Side-chain changes in a nanobody against a Rhizorhabdus head-tail adaptor protein

A surface of exposed strand and loop poses a double chemical problem. Its nonpolar side chains need to be shielded from water, while backbone groups covered along with them need new hydrogen-bond partners. The target here, a head-tail adaptor protein from Rhizorhabdus (possibly one domain of it), presents such a surface to a nanobody. All structures and binding effects are predictions from computer-modelled interfaces, and none is measured.

Target sequence: MLDAVTLERLGDPILYTPSGAGVGSPIPMKAFVDHSEGVESFGATGAIVGERTVELHKTLVPARPDAQCVVRLVDLGQDFTPIDPRSDESGNWWVCKLKLKR

Starting nanobody: QVQLVESGGGLVQAGGSLRLSCAASGSTSGYFAMGWYRQAPGKQRELVATILSGGTIIYADSVKGRFTISRDNAKNTVYLQMNSLKPEDTAVYYCRHILIRGGTKFDYWGQGTQVTVSS

In silico complex, binder last:
Amino acid sequence: MLDAVTLERLGDPILYTPSGAGVGSPIPMKAFVDHSEGVESFGATGAIVGERTVELHKTLVPARPDAQCVVRLVDLGQDFTPIDPRSDESGNWWVCKLKLKR
Amino acid sequence: QVQLVESGGGLVQAGGSLRLSCAASGSTSGYFAMGWYRQAPGKQRELVATILSGGTIIYADSVKGRFTISRDNAKNTVYLQMNSLKPEDTAVYYCRHILIRGGTKFDYWGQGTQVTVSS
């Protein structure tokens, strides 16, 4: 089940707009957002590129996220598109990479 | 089943204030989010302000600093204090409650109250 205490203490405020079926209204929630660093293909220098991910609880987001959904990170004031959605090991969370702008 | 009734809308001059109330009938046990949305003619319904069950409050950027959301648990009522109103705030304002019970999300809307801000 949703662990509301941990989510409230550690989660970030977001607004989630589901695709199609949820037309109109962003759903306010807490979600785990991670600004992890990634490694991409390097030329001569090797660059570290930050990768942003979000964990969305399936109770709040029962349908698999897709490219038409919008995740607003409230603290940044910016909108993101979820990409590469995967279910986590527990089966209770969607784990998505976030791409700036829909 | 929960029913939401908004009140407190009306006509007000720019720079004025209004206080919206949303009374819930029925149990709000499992409350996750309570808030206000608005819809101007020809536009999509947008978030104005919401309170999450843990106390986190989210405001739209356009209302931050002018609007204040609050809740009275004993009266099962959520309020929106709207100060320094602008013509751009003209819309139908809707109360929304999201409850989670037994792992299921329930999403309730009021019928709306008109707010009109004249210049």
């Amino acid at each position: 089940m949703l662990d509301a205490v941990t989510l409230e203490r550690l989660g970030d405020p977001i607004l989630y707009t589901p695709s199609g079926a949820g037309v109109g209204s962003p759903i306010p929630m807490k979600a785990f957002v991670d600004h992890s660093e990634g490694v991409e293909s390097f030329g001569a220098t090797g660059a570290i590129v930050g990768e942003r991910t979000v964990e969305l609880h399936k109770t709040l987001v029962p349908a698999r996220p897709d490219a038409q959904c919008v995740v607003r990170l409230v603290d940044l004031g910016q909108d993101f598109t979820p990409i590469d959605p995967r279910s986590d090991e527990s089966g209770n969370w969607w784990v998505c990479k976030l791409k700036l702008k829909r | 089943q929960v029913q939401l009734v908004e009140s407190g809308g009306g006509l007000v001059q720019a720079g004025g204030s209004l206080r919206l109330s949303c009374a819930a009938s029925g149990s709000t046990s499992g409350y996750f989010a309570m808030g206000w949305y608005r819809q101007a003619p020809g536009k999509q319904r947008e978030l104005v302000a919401t309170i999450l069950s843990g106390g986190t409050i989210i405001y739209a950027d356009s209302v931050k600093g002018r609007f204040t959301i609050s809740r009275d648990n004993a009266k099962n009522t959520v309020y929106l204090q709207m100060n320094s109103l602008k013509p751009e705030d003209t819309a139908v304002y809707y109360c929304r409650h999201i409850l989670i019970r037994g792992g299921t999300k329930f999403d309730y809307w009021g019928q709306g109250t008109q707010v009109t801000v004249s210049s």

Residues are numbered sequentially along each chain, without an antibody numbering scheme. In the starting model, the binder's three variable loops (CDR1, CDR2 and CDR3) and part of its framework meet the target's S25 to K30 stretch and the residues flanking it. Each step makes one change to the incumbent, the best design so far, and is judged against it.

Step 1. The change is I to F at position 100, in CDR3, where isoleucine rests against the target's T59 and L60. If the binder takes on this change, its engagement will likely be impaired, and the starting design stays. Phenylalanine reaches the same loop residues, so the contacts do not explain the loss; a flat ring may fit less snugly than a branched chain.

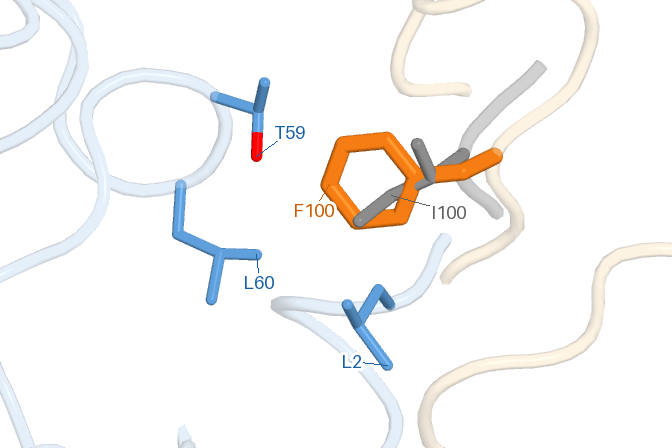
I to F at position 100 near target L2, T59 and L60, with the old side chain gray, the new one orange and target residues blue. The close-ups each come from a single predicted structure, whose polar contacts are dashed; the description keeps to bonds found in a majority of the models.

Step 2. The same isoleucine, beside target T59 and L60, undergoes I to D at position 100. This form is predicted to grip the target far less tightly and is dropped. The model finds no reliable way to dock it. Aspartate probably gives up nonpolar contact while placing a charge, costly to strip of water, next to a leucine.

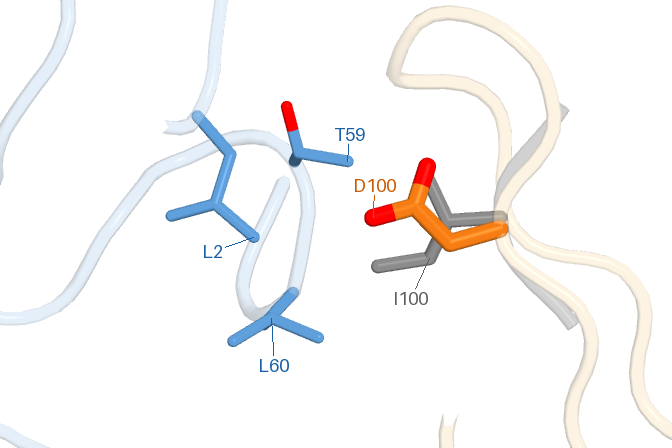
I to D at position 100, overlaid on the incumbent's pose, with target L2, T59 and L60.

Step 3. The change is I to V at position 58, in CDR2, where isoleucine spans the target's P13, L15 and V74. The binder bearing it is expected to engage less tightly than the incumbent, so isoleucine stays. Valine keeps only V74, suggesting that a chain one carbon shorter cannot cover this hydrophobic patch.

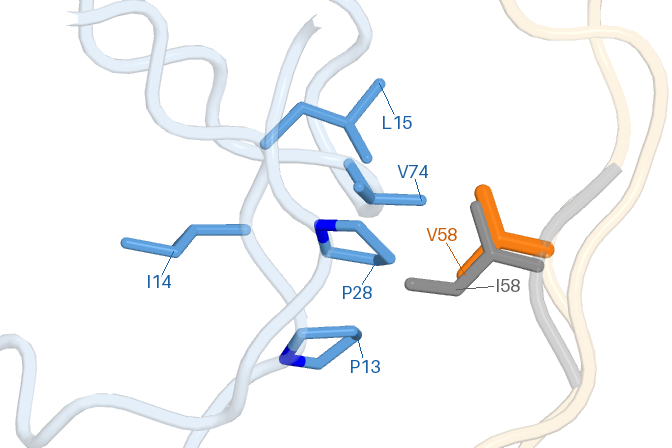
I to V at position 58, with target P13, I14, L15, P28 and V74.

Step 4. The change is F to N at position 32, in CDR1, where the ring lies against target M29 and L60. It severely compromises predicted affinity and is discarded. No dependable pose emerges, plausibly because a small polar amide cannot replace the ring's broad nonpolar face.

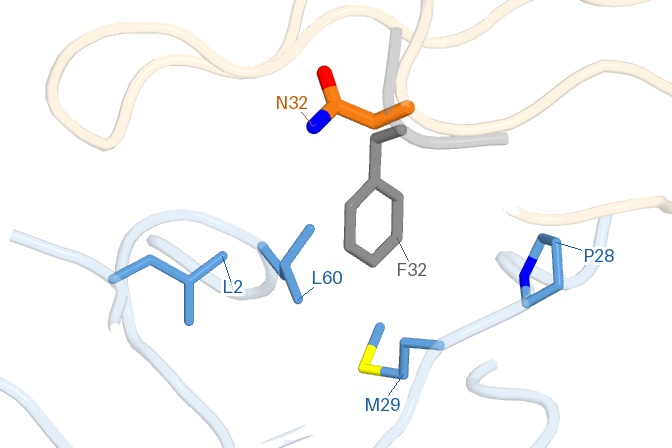
F to N at position 32, overlaid on the incumbent's pose, with target L2, P28, M29 and L60.

Step 5. The same ring, against target M29 and L60, undergoes F to Y at position 32. With this change, engagement will likely be enhanced, and the variant becomes the incumbent. Tyrosine keeps both contacts and hydrogen-bonds to the backbone of target K30. Elsewhere, binder K105 meets target L60, the binder's G103 backbone bonds to target T59, and binder T56 trades its bond to target E8 for contact with P13. The added hydroxyl may help, but these adjustments could share the credit.

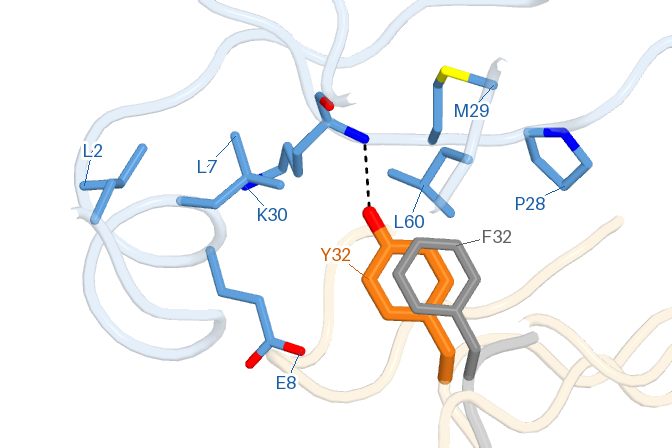
F to Y at position 32, with target L2, L7, E8, P28, M29, K30 and L60.

Step 6. The change is K to L at position 105, in CDR3, where lysine leans on target L60. The leucine form is predicted to grip more tightly and is carried forward with Y32. It touches the same L60, probably offering a better nonpolar match without a charge to accommodate. Binder R45 now meets target G24, and binder T56 bonds to target E8 through side chain and backbone, while the T56 contact with P13 and the G103 bond to T59 lapse.

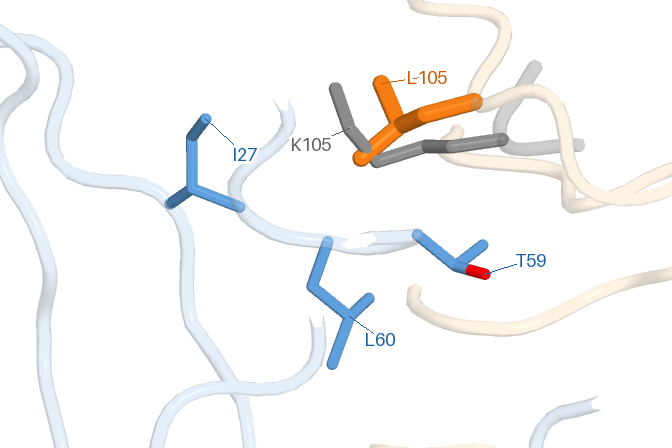
K to L at position 105, with target I27, T59 and L60.

Step 7. The change is G to N at position 103, a CDR3 residue that only grazes target T59. The resulting binder is expected to engage about as tightly as the incumbent, which is retained. Asparagine merely brushes target M1 and T59, so the position seems peripheral.

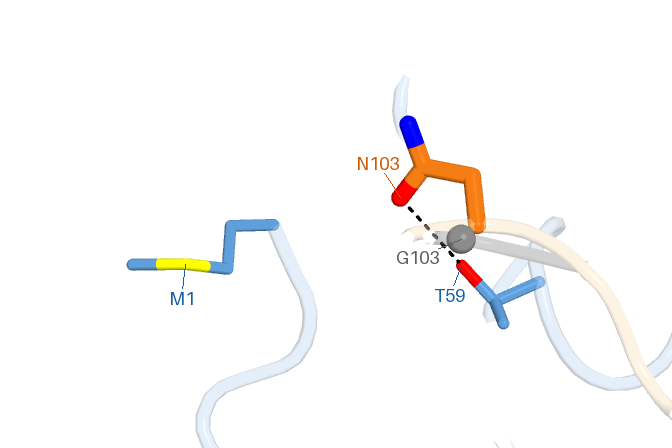
G to N at position 103, with target M1 and T59.

Step 8. The change is G to R at position 54, in CDR2, where glycine makes glancing contact with target E8. It sharply compromises predicted affinity and is not kept. Arginine lies against E8, but no salt bridge appears despite their opposite charges. That contact does not explain the loss; the loop may need glycine's small size or its unusual backbone freedom.

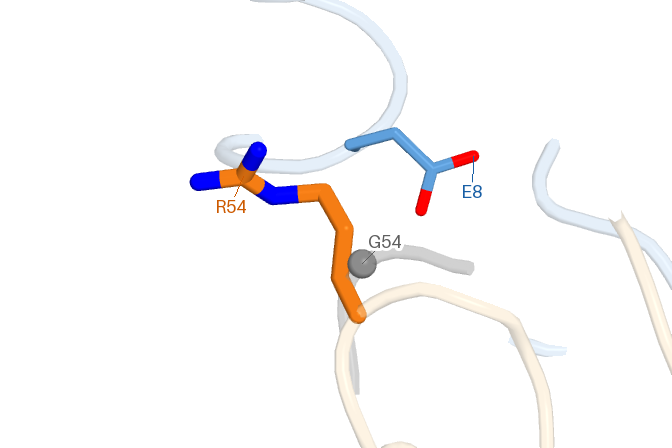
G to R at position 54, with target E8.

Step 9. The change is I to L at position 98, in CDR3, where isoleucine skims target I27 and P28. If the binder takes it on, engagement will likely be preserved, and the incumbent stands. Leucine settles against P28 and binder L105 reaches I27, but binder I100 and L105 both lose target L60. The gains and losses apparently cancel.

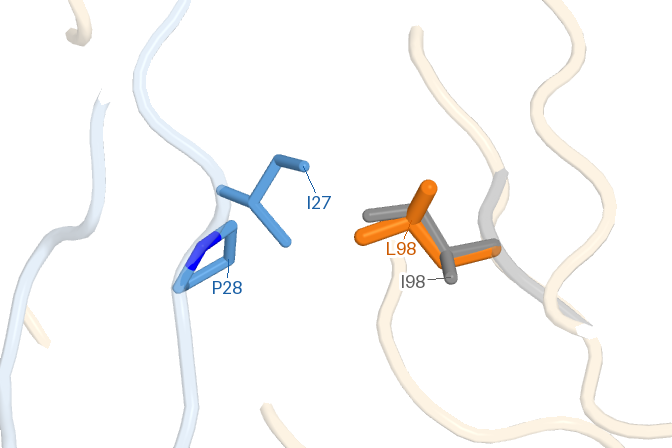
I to L at position 98, with target I27 and P28.

Step 10. The change is G to L at position 54, the glycine at the fringe of target E8. This form is predicted to grip far less tightly and is set aside. The model cannot place it with confidence. Since a charged and a nonpolar replacement both fare badly, crowding or backbone strain is a likelier cause than charge.

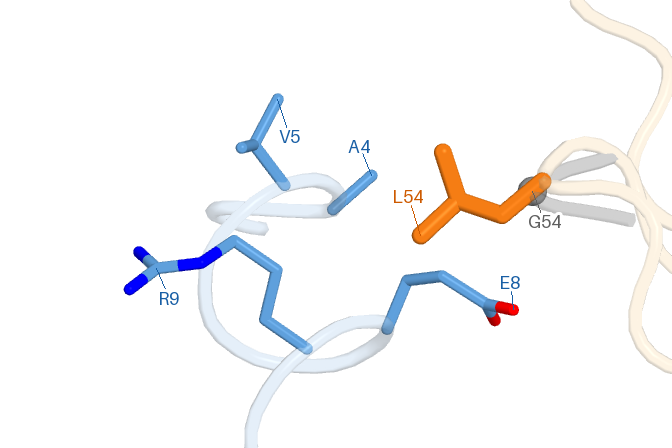
G to L at position 54, overlaid on the incumbent's pose, with target A4, V5, E8 and R9.

Step 11. The change is Y to F at position 32, removing the hydroxyl from a residue that covers target M29 and L60 and bonds to the K30 backbone. This binder is expected to engage about as tightly as the incumbent, and tyrosine stays. Phenylalanine keeps M29 and L60 without the bond, and binder Y37 gains packing against target P26. With L105 present, the hydroxyl thus seems dispensable, which tempers the reading of step 5.

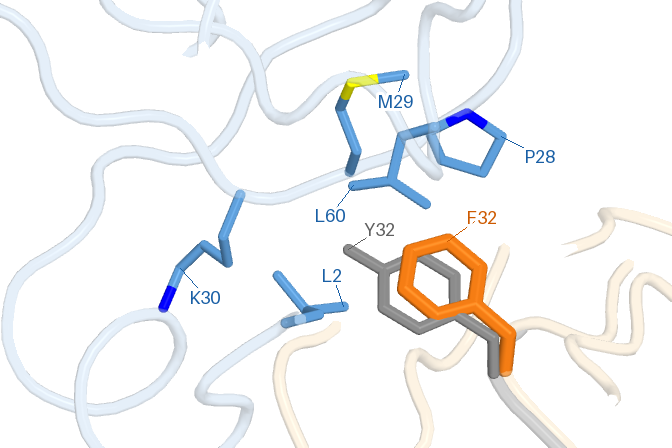
Y to F at position 32, with target L2, P28, M29, K30 and L60.

Step 12. The change is R to Y at position 96, in CDR3, where arginine hydrogen-bonds to the backbone of target S25 and P26. It compromises predicted affinity, so arginine remains. Tyrosine only grazes target G24. Binder W109 slides from target S25 to G24, while binder R45 loses G24 and binder I100 loses L60. A rigid ring probably cannot present a donor where the flexible arginine does.

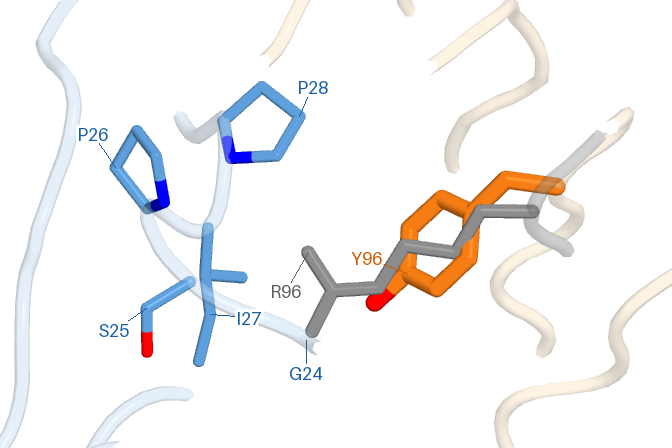
R to Y at position 96, with target G24, S25, P26, I27 and P28.

Step 13. The same arginine, bonded to the target's S25 and P26 backbone, undergoes R to N at position 96. Engagement will likely be impaired, and the incumbent holds. Asparagine makes no lasting contact; binder I98 gains target P28, but the R45 and I100 contacts lost in step 12 disappear again. The amide can donate hydrogen bonds, yet is presumably too short to deliver them.

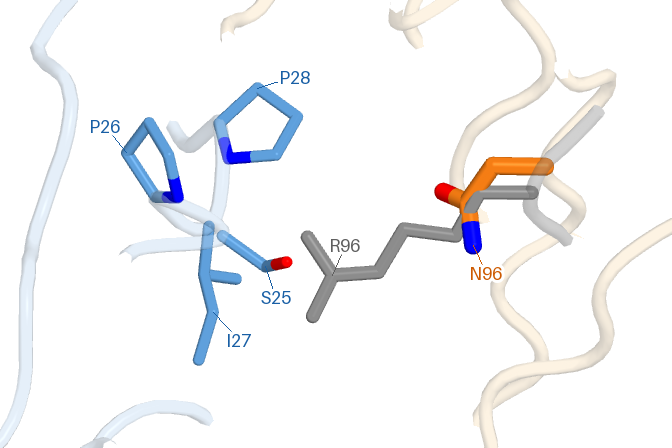
R to N at position 96, with target S25, P26, I27 and P28.

Step 14. The change is Y to N at position 32, replacing the residue that covers target M29 and L60 and bonds to K30. This form is predicted to grip less tightly and is passed over. Asparagine has no persistent contact with the target, so polarity alone seems a poor substitute for the ring, as in step 4.

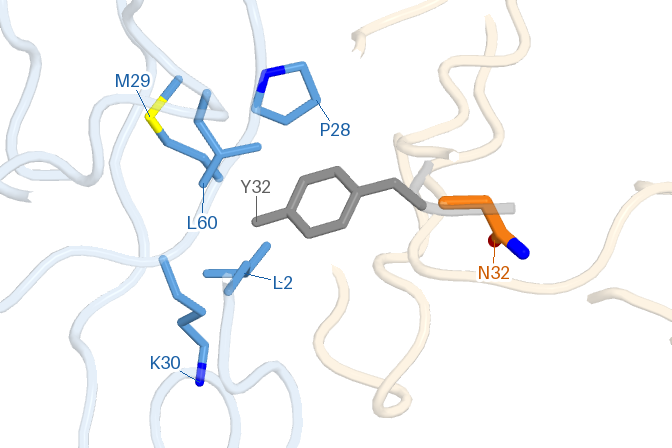
Y to N at position 32, with target L2, P28, M29, K30 and L60.

Step 15. The change is L to I at position 52, in CDR2, where leucine sits against target P28 and M29. The binder bearing it is expected to engage about as tightly as the incumbent, and leucine is kept. Isoleucine adds target K30 to those contacts and binder I98 gains P28, but binder T56 loses its bonds to target E8. Extra packing may offset the lost polar contacts.

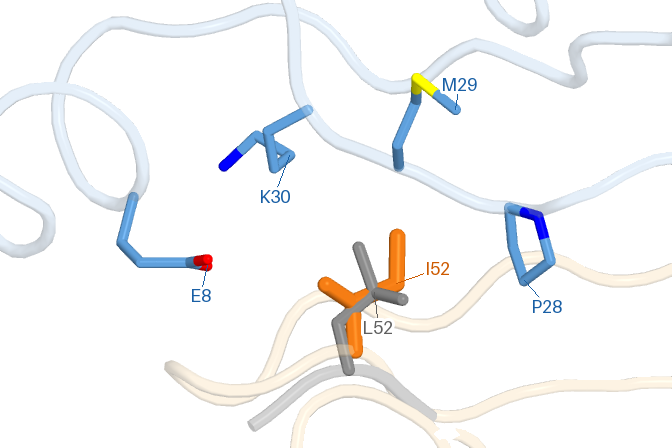
L to I at position 52, with target E8, P28, M29 and K30.

Step 16. The change is Y to A at position 32, again at the residue touching target M29, K30 and L60. It greatly compromises predicted affinity and is rejected. Alanine holds no stable contact, the binder shifts on the target, and binder T56 loses its backbone bond to target E8. The ring probably helps to seat the whole interface.

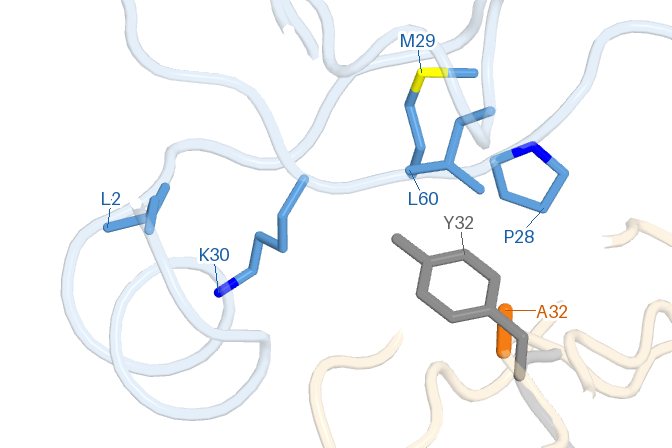
Y to A at position 32, with target L2, P28, M29, K30 and L60.

Step 17. The change is I to Y at position 100, where isoleucine adjoins target T59 and L60. With it, engagement will likely be impaired, so the incumbent is unchanged. Tyrosine keeps T59 but loses L60. Together with step 1, this suggests that aromatic rings suit the spot less well than a compact aliphatic chain.

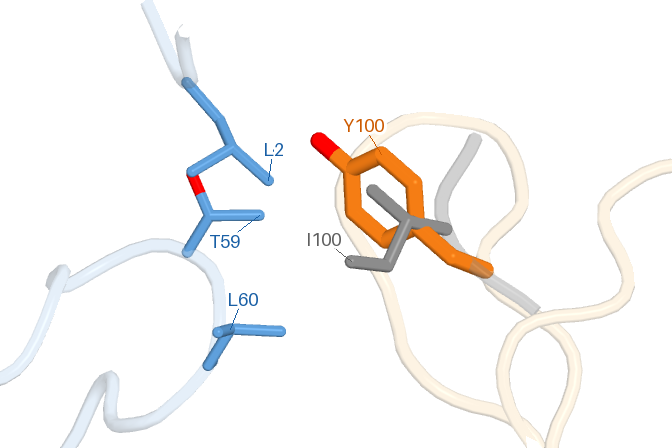
I to Y at position 100, with target L2, T59 and L60.

Step 18. The change is R to E at position 96, at the arginine that bonds to the backbone of target S25 and P26. This form is predicted to grip far less tightly and is not adopted. No trustworthy pose is found. Glutamate cannot donate hydrogen bonds to backbone carbonyls and would probably be repelled by their oxygens.

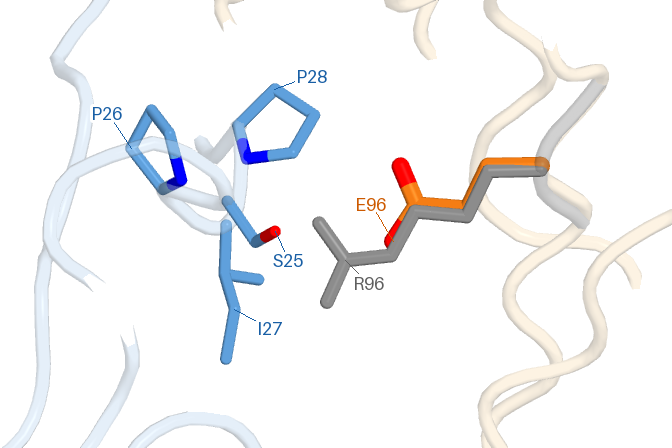
R to E at position 96, overlaid on the incumbent's pose, with target S25, P26, I27 and P28.

The best design is the incumbent from step 6, carrying F to Y at position 32 and K to L at position 105. It is predicted to bind far better than the starting nanobody, and its interface is modelled with confidence.

Final nanobody: QVQLVESGGGLVQAGGSLRLSCAASGSTSGYYAMGWYRQAPGKQRELVATILSGGTIIYADSVKGRFTISRDNAKNTVYLQMNSLKPEDTAVYYCRHILIRGGTLFDYWGQGTQVTVSS

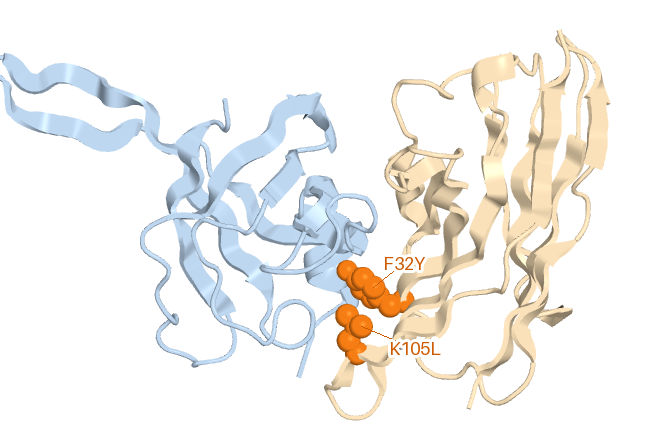
The whole final complex, with the target pale blue, the binder pale orange and the side chains that differ from the start as orange spheres.

For this target, the predictions favor nonpolar cover around its M29 and L60. That means an aromatic ring at binder position 32 (tyrosine, or phenylalanine when L105 is present), isoleucine at 100, and leucine in preference to lysine at 105. They also favor isoleucine at 58, to span target P13, L15 and V74, and a long hydrogen-bond donor, arginine, at 96 for the target's S25 and P26 backbone. Leucine and isoleucine serve about equally at 52 and 98, as do glycine and asparagine at 103. Binder Y37, Q44, R45, L47, T50, T56 and W109 complete the modelled interface, although no step tests them.

The predictions argue against small side chains at 32, rings or an acid at 100, shortening at 58, and tyrosine, asparagine or especially glutamate at 96. They also favor keeping glycine at 54, where bulky replacements are expected to be costly even though the residue hardly meets the target.